# Mutating a minibinder against prefoldin subunit 3

The target was prefoldin subunit 3 from Oomycota.

Target sequence: MTTTAAGNNIADRLIGARNERGIPSALFVEDVVKFVGADPVEGIIGALQQLFSKYKFMETNLTKTKQSLKVKIPDTKKDLAMLEHLISQRGKDENIETHFSLADNVFAKATIDAQVQTVCIWLGANVMVEYSFDEALSLLKNNLHTAEQRLEQIESDLGFLRDQIITTEVNMARIFNHDVRRRRQEKLQVKA

Starting binder sequence: QRRIFEFTDEEAALFRRVMRGDDDSNEEDVKALAALLRSLAPSSGGGSFFFHFPRRHLFILVSQ

Structure prediction before any mutation:
């Protein structure tokens, strides 16, 4: 519906500056009477409904990514903690004994050779790669930093989106109420 | 020299089941993964294998 020149004009009047990720702001309609003018209210409401749907779609997608990062970040921190422990034990002549769970309340004992200098990281796509401790440390720290920056950015964008959704809802309500008042006024004048 | 390990789809599915940390990390899957990882370790004696913590992507050479 926004492929016509008229449709594009209505939508363009409802949005403003884009944020750093290119998400347009929703403009508050300060003077509803002036904004509507002679335009059909149905077209304006339709454009606002499309804008609302676009914001909700973005909000849903960012929320899904946020939840994924909230799992990934603690897992990466645990991997980093294990790796840092291995590095702290480097140069000691004692093997590291640890336990891992096979099942509920069932553990197996494992010994990490004191001479171990590498770890393997699962990269996905059926591939695992061996890294030195220093390489693995840099990779995991960078991945964690990137994930934390992305989460912070997503939280900022979600706040921005929530504000734009509210503005869009307010615009729809005000324009709808204006149309109701205008139609009622027009009915009274015809009777006169 | 950097070692790169490629897995069959069946082997990769095993990794994914254990790394996802299903409710109780199926004991058979953990044993199968340990056996697979043992086959990748250098044959330096002592039953060495790569150790895996559930829900992690980090693997470490271990011995029994």
């Amino acid at each position: 519906m926004t492929t016509t020149a008229a449709g594009n004009n209505i939508a363009d009047r409802l949005i403003g500056a884009r944020n750093e990720r290119g998400i347009p702001s929703a403009l508050f309609v300060e003077d509803v009477v002036k904004f509507v003018g002679a335009d059909p209210v149905e077209g304006i409401i339709g454009a606002l409904q499309q804008l609302f749907s676009k914001y909700k779609f973005m909000e849903t997608n960012l929320t899904k990514t946020k939840q994924s990062l909230k799992v990934k970040i603690p897992d990466t921190k645990k991997d980093l903690a294990m790796l840092e422990h291995l590095i702290s034990q480097r140069g000691k002549d004692e093997n590291i004994e640890t336990h891992f769970s096979l099942a509920d309340n069932v553990f197996a004992k494992a010994t990490i050779d004191a001479q171990v200098q590498t770890v393997c990281i699962w990269l996905g796509a059926n591939v695992m790669v061996e890294y030195s401790f220093d390489e693995a440390l840099s990779l995991l720290k960078n991945n964690l930093h990137t994930a934390e920056q992305r989460l912070e950015q997503i939280e900022s964008d979600l706040g921005f989106l929530r504000d734009q959704i509210i503005t869009t809802e307010v615009n729809m309500a005000r324009i709808f109420n204006h149309d109701v008042r205008r139609r009622r006024q027009e009915k009274l004048q015809v009777k006169a | 020299q950097r070692r790169i390990f490629e897995f069959t789809d069946e082997e990769a599915a095993l990794f994914r089941r254990v790394m996802r940390g299903d409710d109780d990390s199926n004991e058979e899957d953990v044993k199968a993964l340990a056996a697979l990882l043992r086959s990748l370790a250098p044959s330096s004696g002592g039953g060495s294998f790569f150790f895996h913590f559930p829900r992690r992507h980090l693997f470490i050479l271990v011995s029994q």

All structures and outcomes here were computed rather than measured, and real binding may differ.

## Binder position 51 and the first strand

Trial 1, p.Phe51Gln, was predicted to boost binding. (Residues numbered up to 64 are the binder's; all higher numbers are the target's.) In the binder's second strand, Phe51 had rested against target Phe100 and Ala110. Glutamine gave up Ala110, kept Phe100 and hydrogen-bonded to the His99 backbone, suggesting that an amide suited this partly polar site better than a ring. The variant became the best design so far.

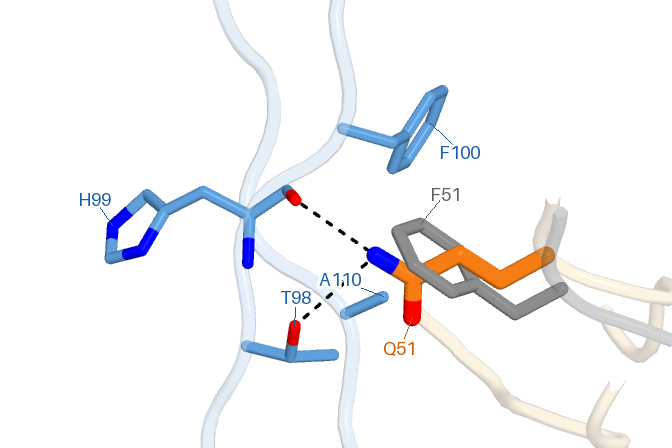
p.Phe51Gln beside target His99, Phe100 and Ala110, with the old side chain gray, the new one orange and target residues blue. Throughout, dashed lines are the polar contacts of just the one model drawn; a bond that most other predictions lack is treated as absent in the text.

With p.Ile4Val in trial 2, predicted binding was essentially unchanged. Both branched side chains lay against target Val129, so isoleucine's extra carbon seemed dispensable in the first strand. The mutation was not kept.

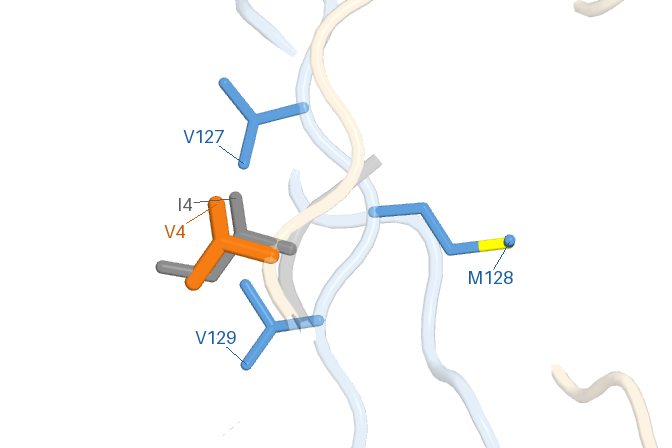
p.Ile4Val near target Val127, Met128 and Val129.

## The loop and third strand

Trial 3, p.Phe49Tyr/p.Arg55Gln/p.His57Met/p.Gln64Leu, was disfavored by the calculation. Neutral Gln55 lost the loop's salt bridge to target Asp75, and Tyr49 drew back from Phe100. Met57 kept its backbone hydrogen bonds but leaned on Ile121 instead of Trp122. New contacts from Leu64 to Phe100 and Ala110 apparently did not compensate.

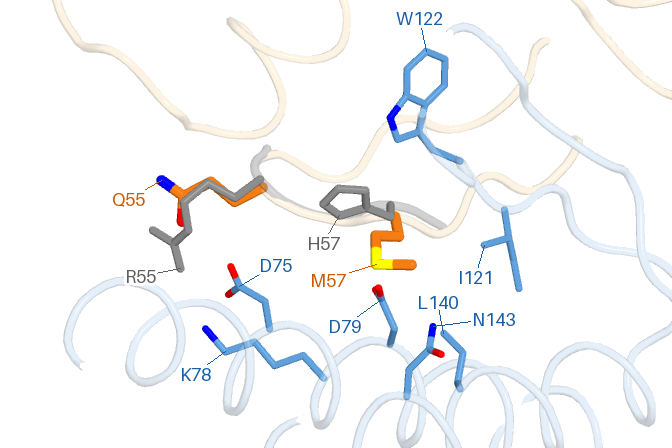
p.His57Met/p.Arg55Gln near target Asp75, Asp79, Ile121 and Trp122.

In trial 4, p.Ile4Tyr/p.Phe5Glu/p.Leu58Met/p.Ile60His was predicted to diminish binding sharply, and the binder could not be placed reliably. Phe5 had covered target Cys120 and Met128, while Ile60 had sat among Leu86, Ile112, Val116 and Val119. Polar side chains plausibly suited neither greasy patch, though the four mutations could not be separated.

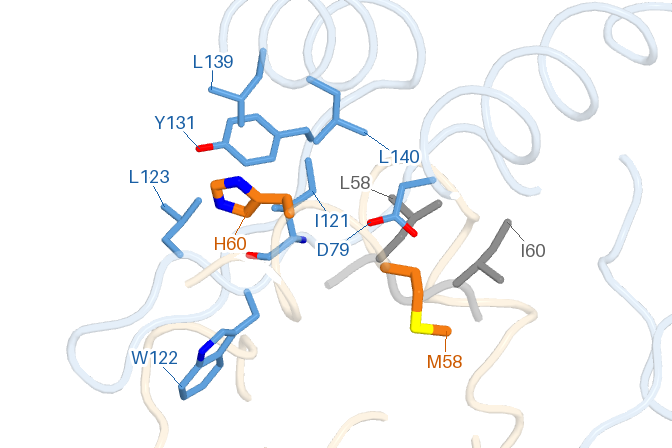
p.Leu58Met/p.Ile60His, overlaid on the earlier design's pose, near target Asp79, Ile121 and Tyr131.

## Target Trp122 and the surface around Ile112

Predicted binding was reduced in trial 5 by p.Phe15Gln. This first-helix position still touched target Trp122, but binder Ala12 and Met19 no longer did. A phenyl ring probably supported the nonpolar cluster around the indole better than an amide could.

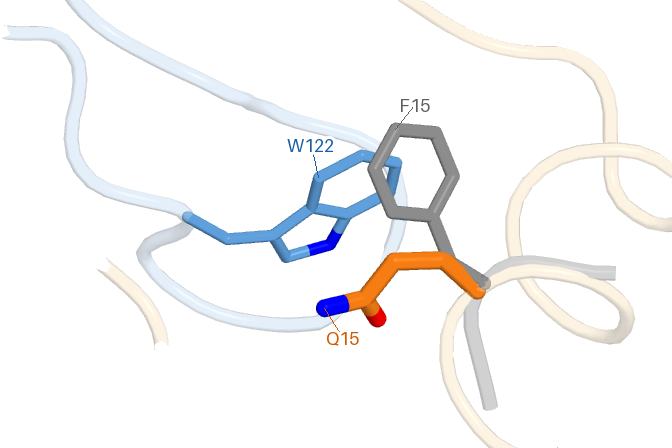
p.Phe15Gln beside target Trp122.

Trial 6, p.Arg2Asn/p.Phe7Ile/p.Gln51Thr/p.Ile60Phe, was computed to be highly unfavorable and yielded no trustworthy arrangement of the complex. It removed Arg2's salt bridge to target Glu135 and Phe7's ring from Trp122 and Met128, while shortening residue 51 and enlarging residue 60. Any of these could have contributed.

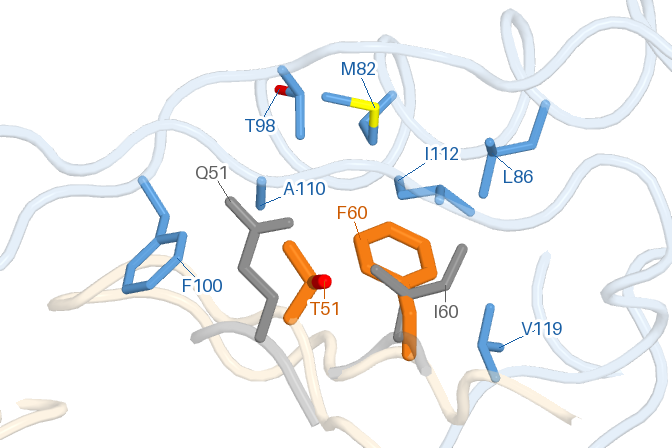
p.Ile60Phe/p.Gln51Thr near target Leu86, Phe100, Ile112 and Val119.

The calculation disfavored p.Ile60Ala in trial 7. Alanine in the third strand did not reach target Leu86, Ile112, Val116 or Val119, and both the Gln51 bond to His99 and the Arg56 salt bridge to Asp79 disappeared. In this design, the isoleucine may have helped seat the surrounding interface.

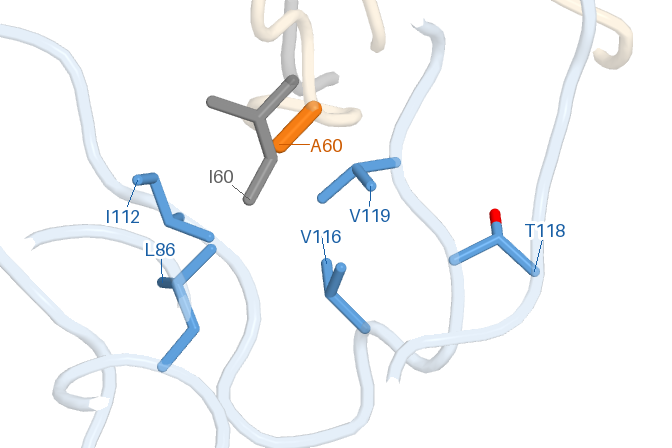
p.Ile60Ala among target Leu86, Ile112, Val116 and Val119.

## The target strand from Asn126 to Glu130 and nearby sites

Trial 8, p.Arg3Gln/p.Glu6Ala/p.Met19Gln/p.Gln51Leu, lowered predicted binding. Gln3 preserved the backbone pairing with target Glu130 but had no charge for a salt bridge. Gln19 left Trp122, and Leu51 retained Phe100 without the His99 hydrogen bond. Position 6 had scarcely been engaged, so the other losses seemed likelier causes.

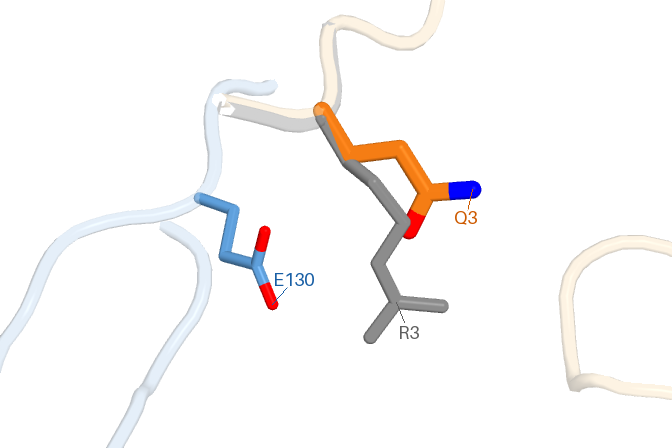
p.Arg3Gln beside target Glu130.

A large drop in predicted binding followed p.Ile4Ser/p.Phe15Tyr/p.Phe49Tyr/p.Leu58Val in trial 9. Ser4 only grazed target Val129, the shorter Val58 no longer reached Met82, and Tyr49 again came away from Phe100. Tyr15 stayed on Trp122. Thinner nonpolar contact at several sites was a plausible explanation.

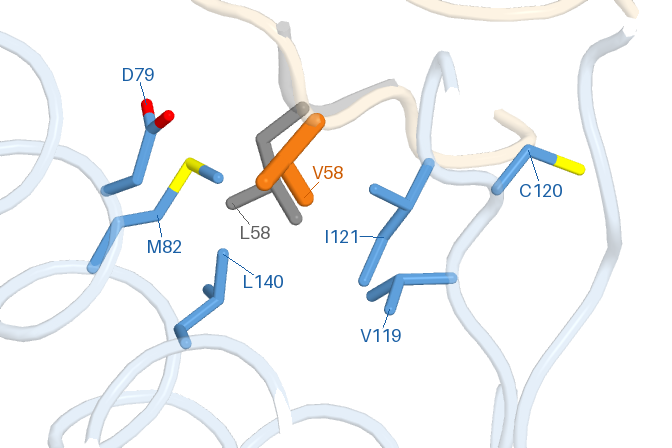
p.Leu58Val near target Asp79, Met82 and Val119.

Trial 10, p.Ala12Val/p.Asp24Glu/p.Phe53Ser/p.Arg56Phe, was strongly disfavored by the calculation. In the loop facing the target helix, Ser53 abandoned Met82 and Phe56 lost the salt bridge to Asp79. Val12 kept Asn126 but not Trp122, and position 24 stayed clear of the target. No single loss could be blamed.

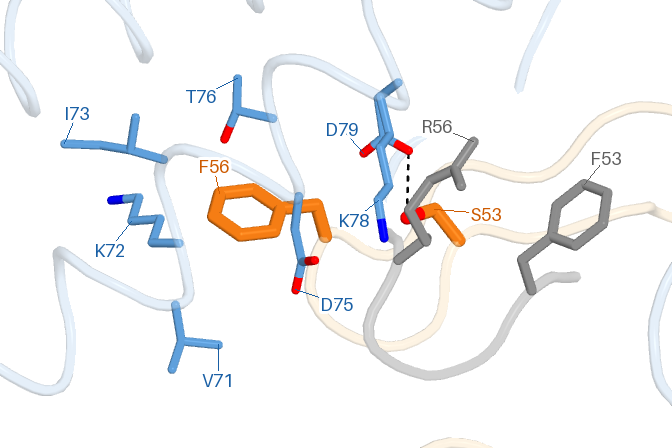
p.Arg56Phe/p.Phe53Ser near target Asp75, Lys78 and Asp79.

Trial 11, p.Glu6Thr, was computed to be about neutral and was not retained. Either side chain merely brushed target Asn126 and Val127, so the charge at this first-strand position seemed to matter little.

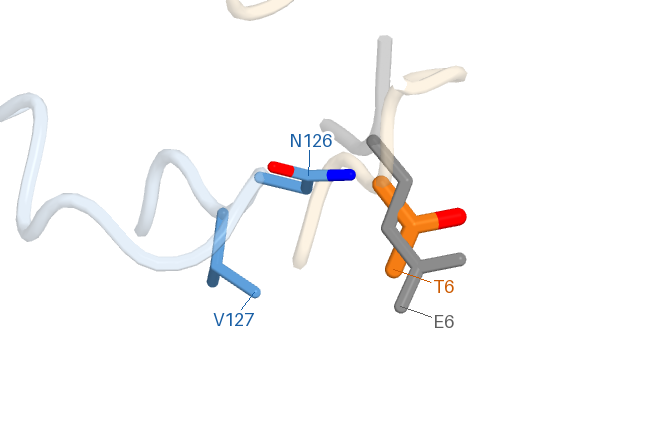
p.Glu6Thr beside target Asn126 and Val127.

In trial 12, p.Arg3Trp/p.Phe7Met/p.Leu40Phe/p.Gln51Leu was predicted to diminish binding. Met7 maintained the backbone bonds to target Asn126 but lost the ring's contacts with Trp122 and Met128. Trp3 forfeited the Glu130 salt bridge and Leu51 the His99 bond. Phe40 reached Met128 from the second helix, apparently too small a return.

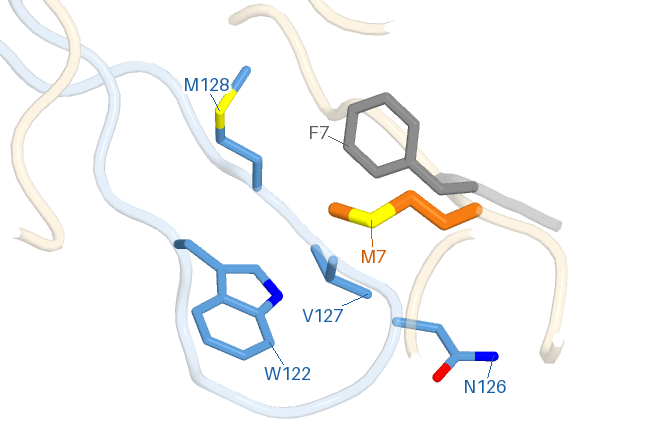
p.Phe7Met near target Trp122, Asn126 and Met128.

## The second helix, loop and last two strands

Predicted binding fell with p.Phe15Lys/p.Gln51Phe/p.Leu58Ile/p.Ile60Leu in trial 13. Lys15 still touched target Trp122, but binder Met19 withdrew, and Phe51 reversed the favored mutation of trial 1. Ile58 lost Met82 and Leu60 lost Val116, hinting that branching mattered even between isomers.

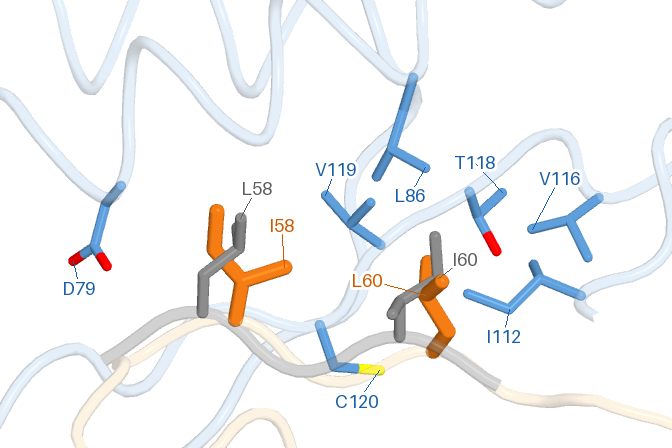
p.Ile60Leu/p.Leu58Ile near target Asp79, Leu86, Val116 and Val119.

Trial 14, p.Ala12Ser/p.Leu40Phe/p.Arg55Phe/p.Val62Thr, was computed to be very unfavorable, leaving the binder's position uncertain. Hydroxyls were introduced where Ala12 had met target Trp122 and Asn126 and where Val62 had met Ala110 and Thr111. Phe55 also removed the charge paired with Asp75. These changes could only be suspected as causes.

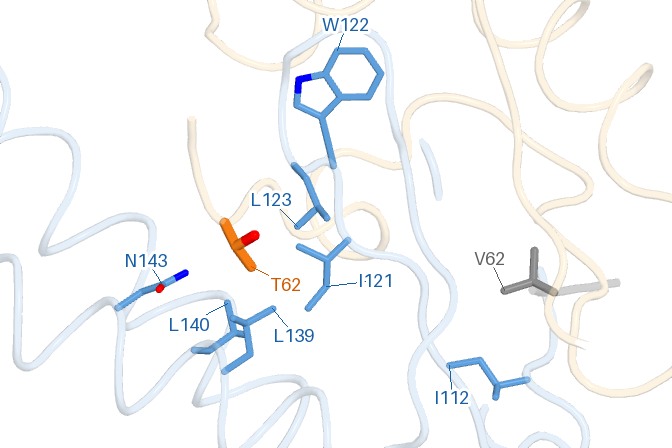
p.Val62Thr, overlaid on the earlier design's pose, with target Ile112, Ile121 and Trp122.

The calculation disfavored trial 15, p.Leu40Arg/p.Phe49Leu/p.Arg56Tyr/p.Phe59Tyr. Leu49 and the unmutated Gln51 both left target Phe100, and Arg40 found no lasting partner. Tyr56 exchanged the Asp79 salt bridge for contact with Met82, while Tyr59 kept its backbone bond to Cys120 but no longer rested against it. The reduced coverage of Phe100 may have contributed.

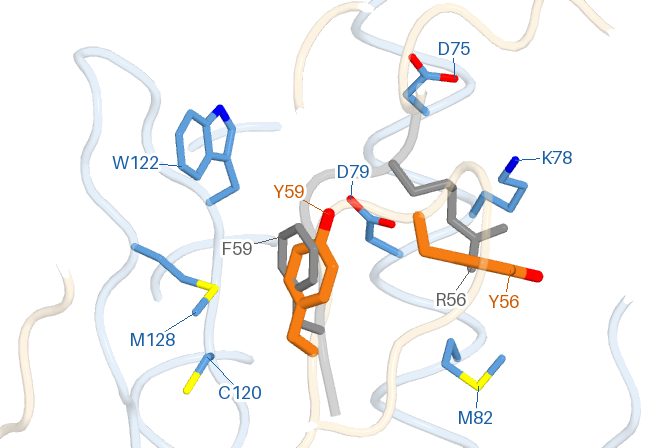
p.Arg56Tyr/p.Phe59Tyr near target Asp79, Met82, Cys120 and Met128.

Trial 16, p.Ile4Val/p.Leu33Phe/p.Arg56Thr/p.Phe59Ile, was predicted to boost binding greatly. Phe33 reached target Trp122 from the second helix, where leucine had made no lasting contact, while binder Ala12 and Met19 left the indole. Ile59, a branched residue well suited to strands, preserved the Cys120 and Met128 contacts, and Val4 stayed on Val129. Thr56 surrendered the Asp79 salt bridge, showing that it was not essential here. Elsewhere, Lys31 paired with Asp104 and Phe53 reached Leu86.

Repacking around Trp122 was a plausible source of the gain, but only p.Ile4Val had been tried alone, with no clear effect. All four mutations were carried forward in the new best design so far.

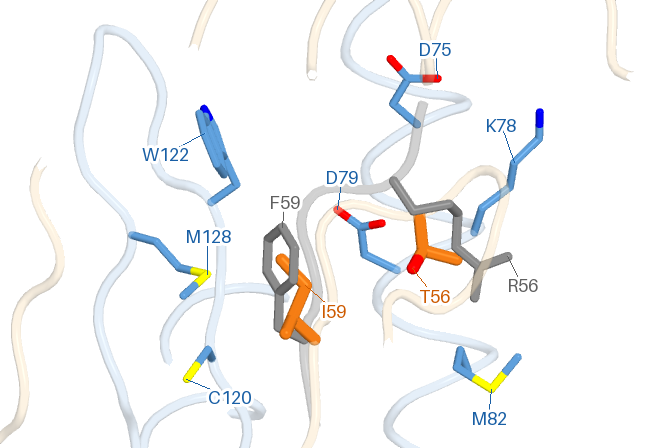
p.Phe59Ile/p.Arg56Thr near target Asp79, Cys120, Trp122 and Met128.

In trial 17, p.Arg3His/p.Val4Tyr/p.Arg38Tyr/p.His57Met reduced predicted binding steeply. Met57 kept its backbone bonds but lost histidine's side-chain hydrogen bond to target Asp79 and its snug fit against Asp75, Asp79 and Trp122. His3 replaced the Glu130 salt bridge with a hydrogen bond, Tyr38 left Phe100, and Tyr4 remained on Val129. The Phe33 and Lys31 contacts also vanished, suggesting a wider disturbance.

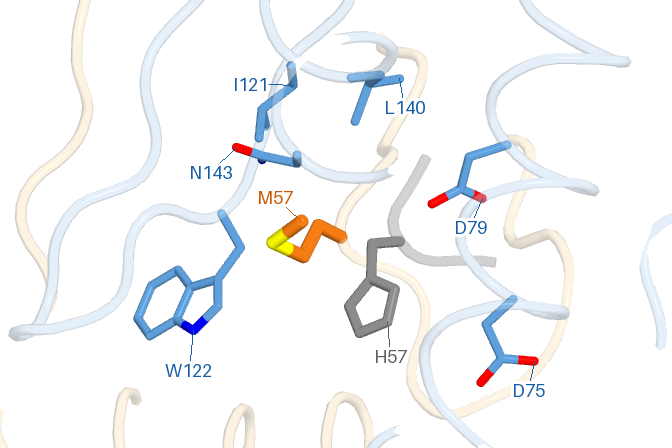
p.His57Met near target Asp75, Asp79 and Trp122.

Trial 18 repeated p.Ile60Ala, and this time predicted binding was about unchanged. Alanine gave up target Ile112, Val116 and Phe133, and Gln51 lost its hydrogen bonds to Thr98 and His99. New contacts from Phe53 to Ile96, Thr56 to Met82 and Gln64 to Ala108 may have compensated, though the contacts did not clearly explain the contrast with trial 7. Ile60 was retained.

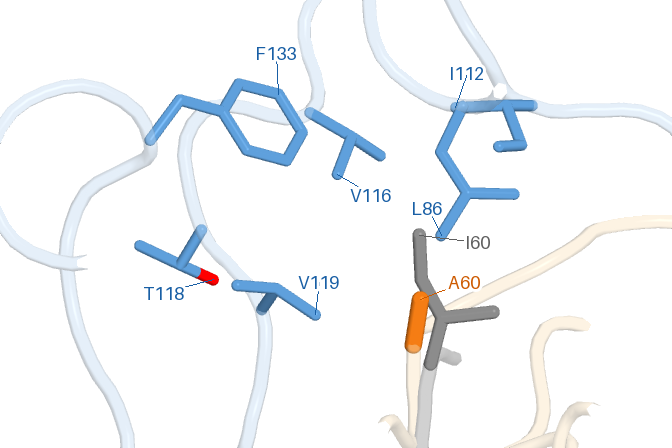
p.Ile60Ala among target Leu86, Ile112, Val116 and Phe133.

## The final design and what the target wants

The best design overall came from trial 16 and carried p.Ile4Val/p.Leu33Phe/p.Phe51Gln/p.Arg56Thr/p.Phe59Ile. Its interface was modelled with confidence, and its predicted binding was far better than that of the start.

Final binder sequence: QRRVFEFTDEEAALFRRVMRGDDDSNEEDVKAFAALLRSLAPSSGGGSFFQHFPRTHLIILVSQ

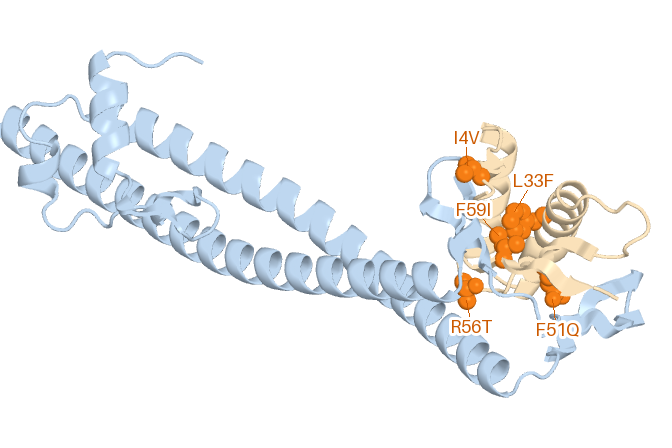
The whole final complex, with the target pale blue, the binder pale orange and side chains that differ from the start as orange spheres.

The predictions favored a binder that paired its backbone with the target's strands: binder residues 3, 5 and 7 with target Glu130, Met128 and Asn126, and residues 57, 59 and 63 with Trp122, Cys120 and Thr111. Nonpolar side chains covered this framework, with Phe7, Phe15 and Phe33 around Trp122, Phe5 and Ile59 on Met128, Phe49 on Phe100, and Phe53 and Leu58 on Met82. Position 4 accepted valine or isoleucine.

Among polar residues, the calculations preferred glutamine to phenylalanine at position 51, within reach of the His99 backbone. The best design also kept His57 beside Asp79, and Arg2, Arg3 and Lys31 opposite acidic Glu135, Glu130 and Asp104. Position 6 tolerated threonine, and position 56 did not need a charge in the final design.

The predictions argued against glutamine at position 15, and against alanine at position 60 in the earlier design, though not in the final one. Combinations that stripped contacts from Met82 or Phe100, removed Arg3's charge or put methionine at position 57 were also disfavored, but that evidence was less direct because several mutations came together.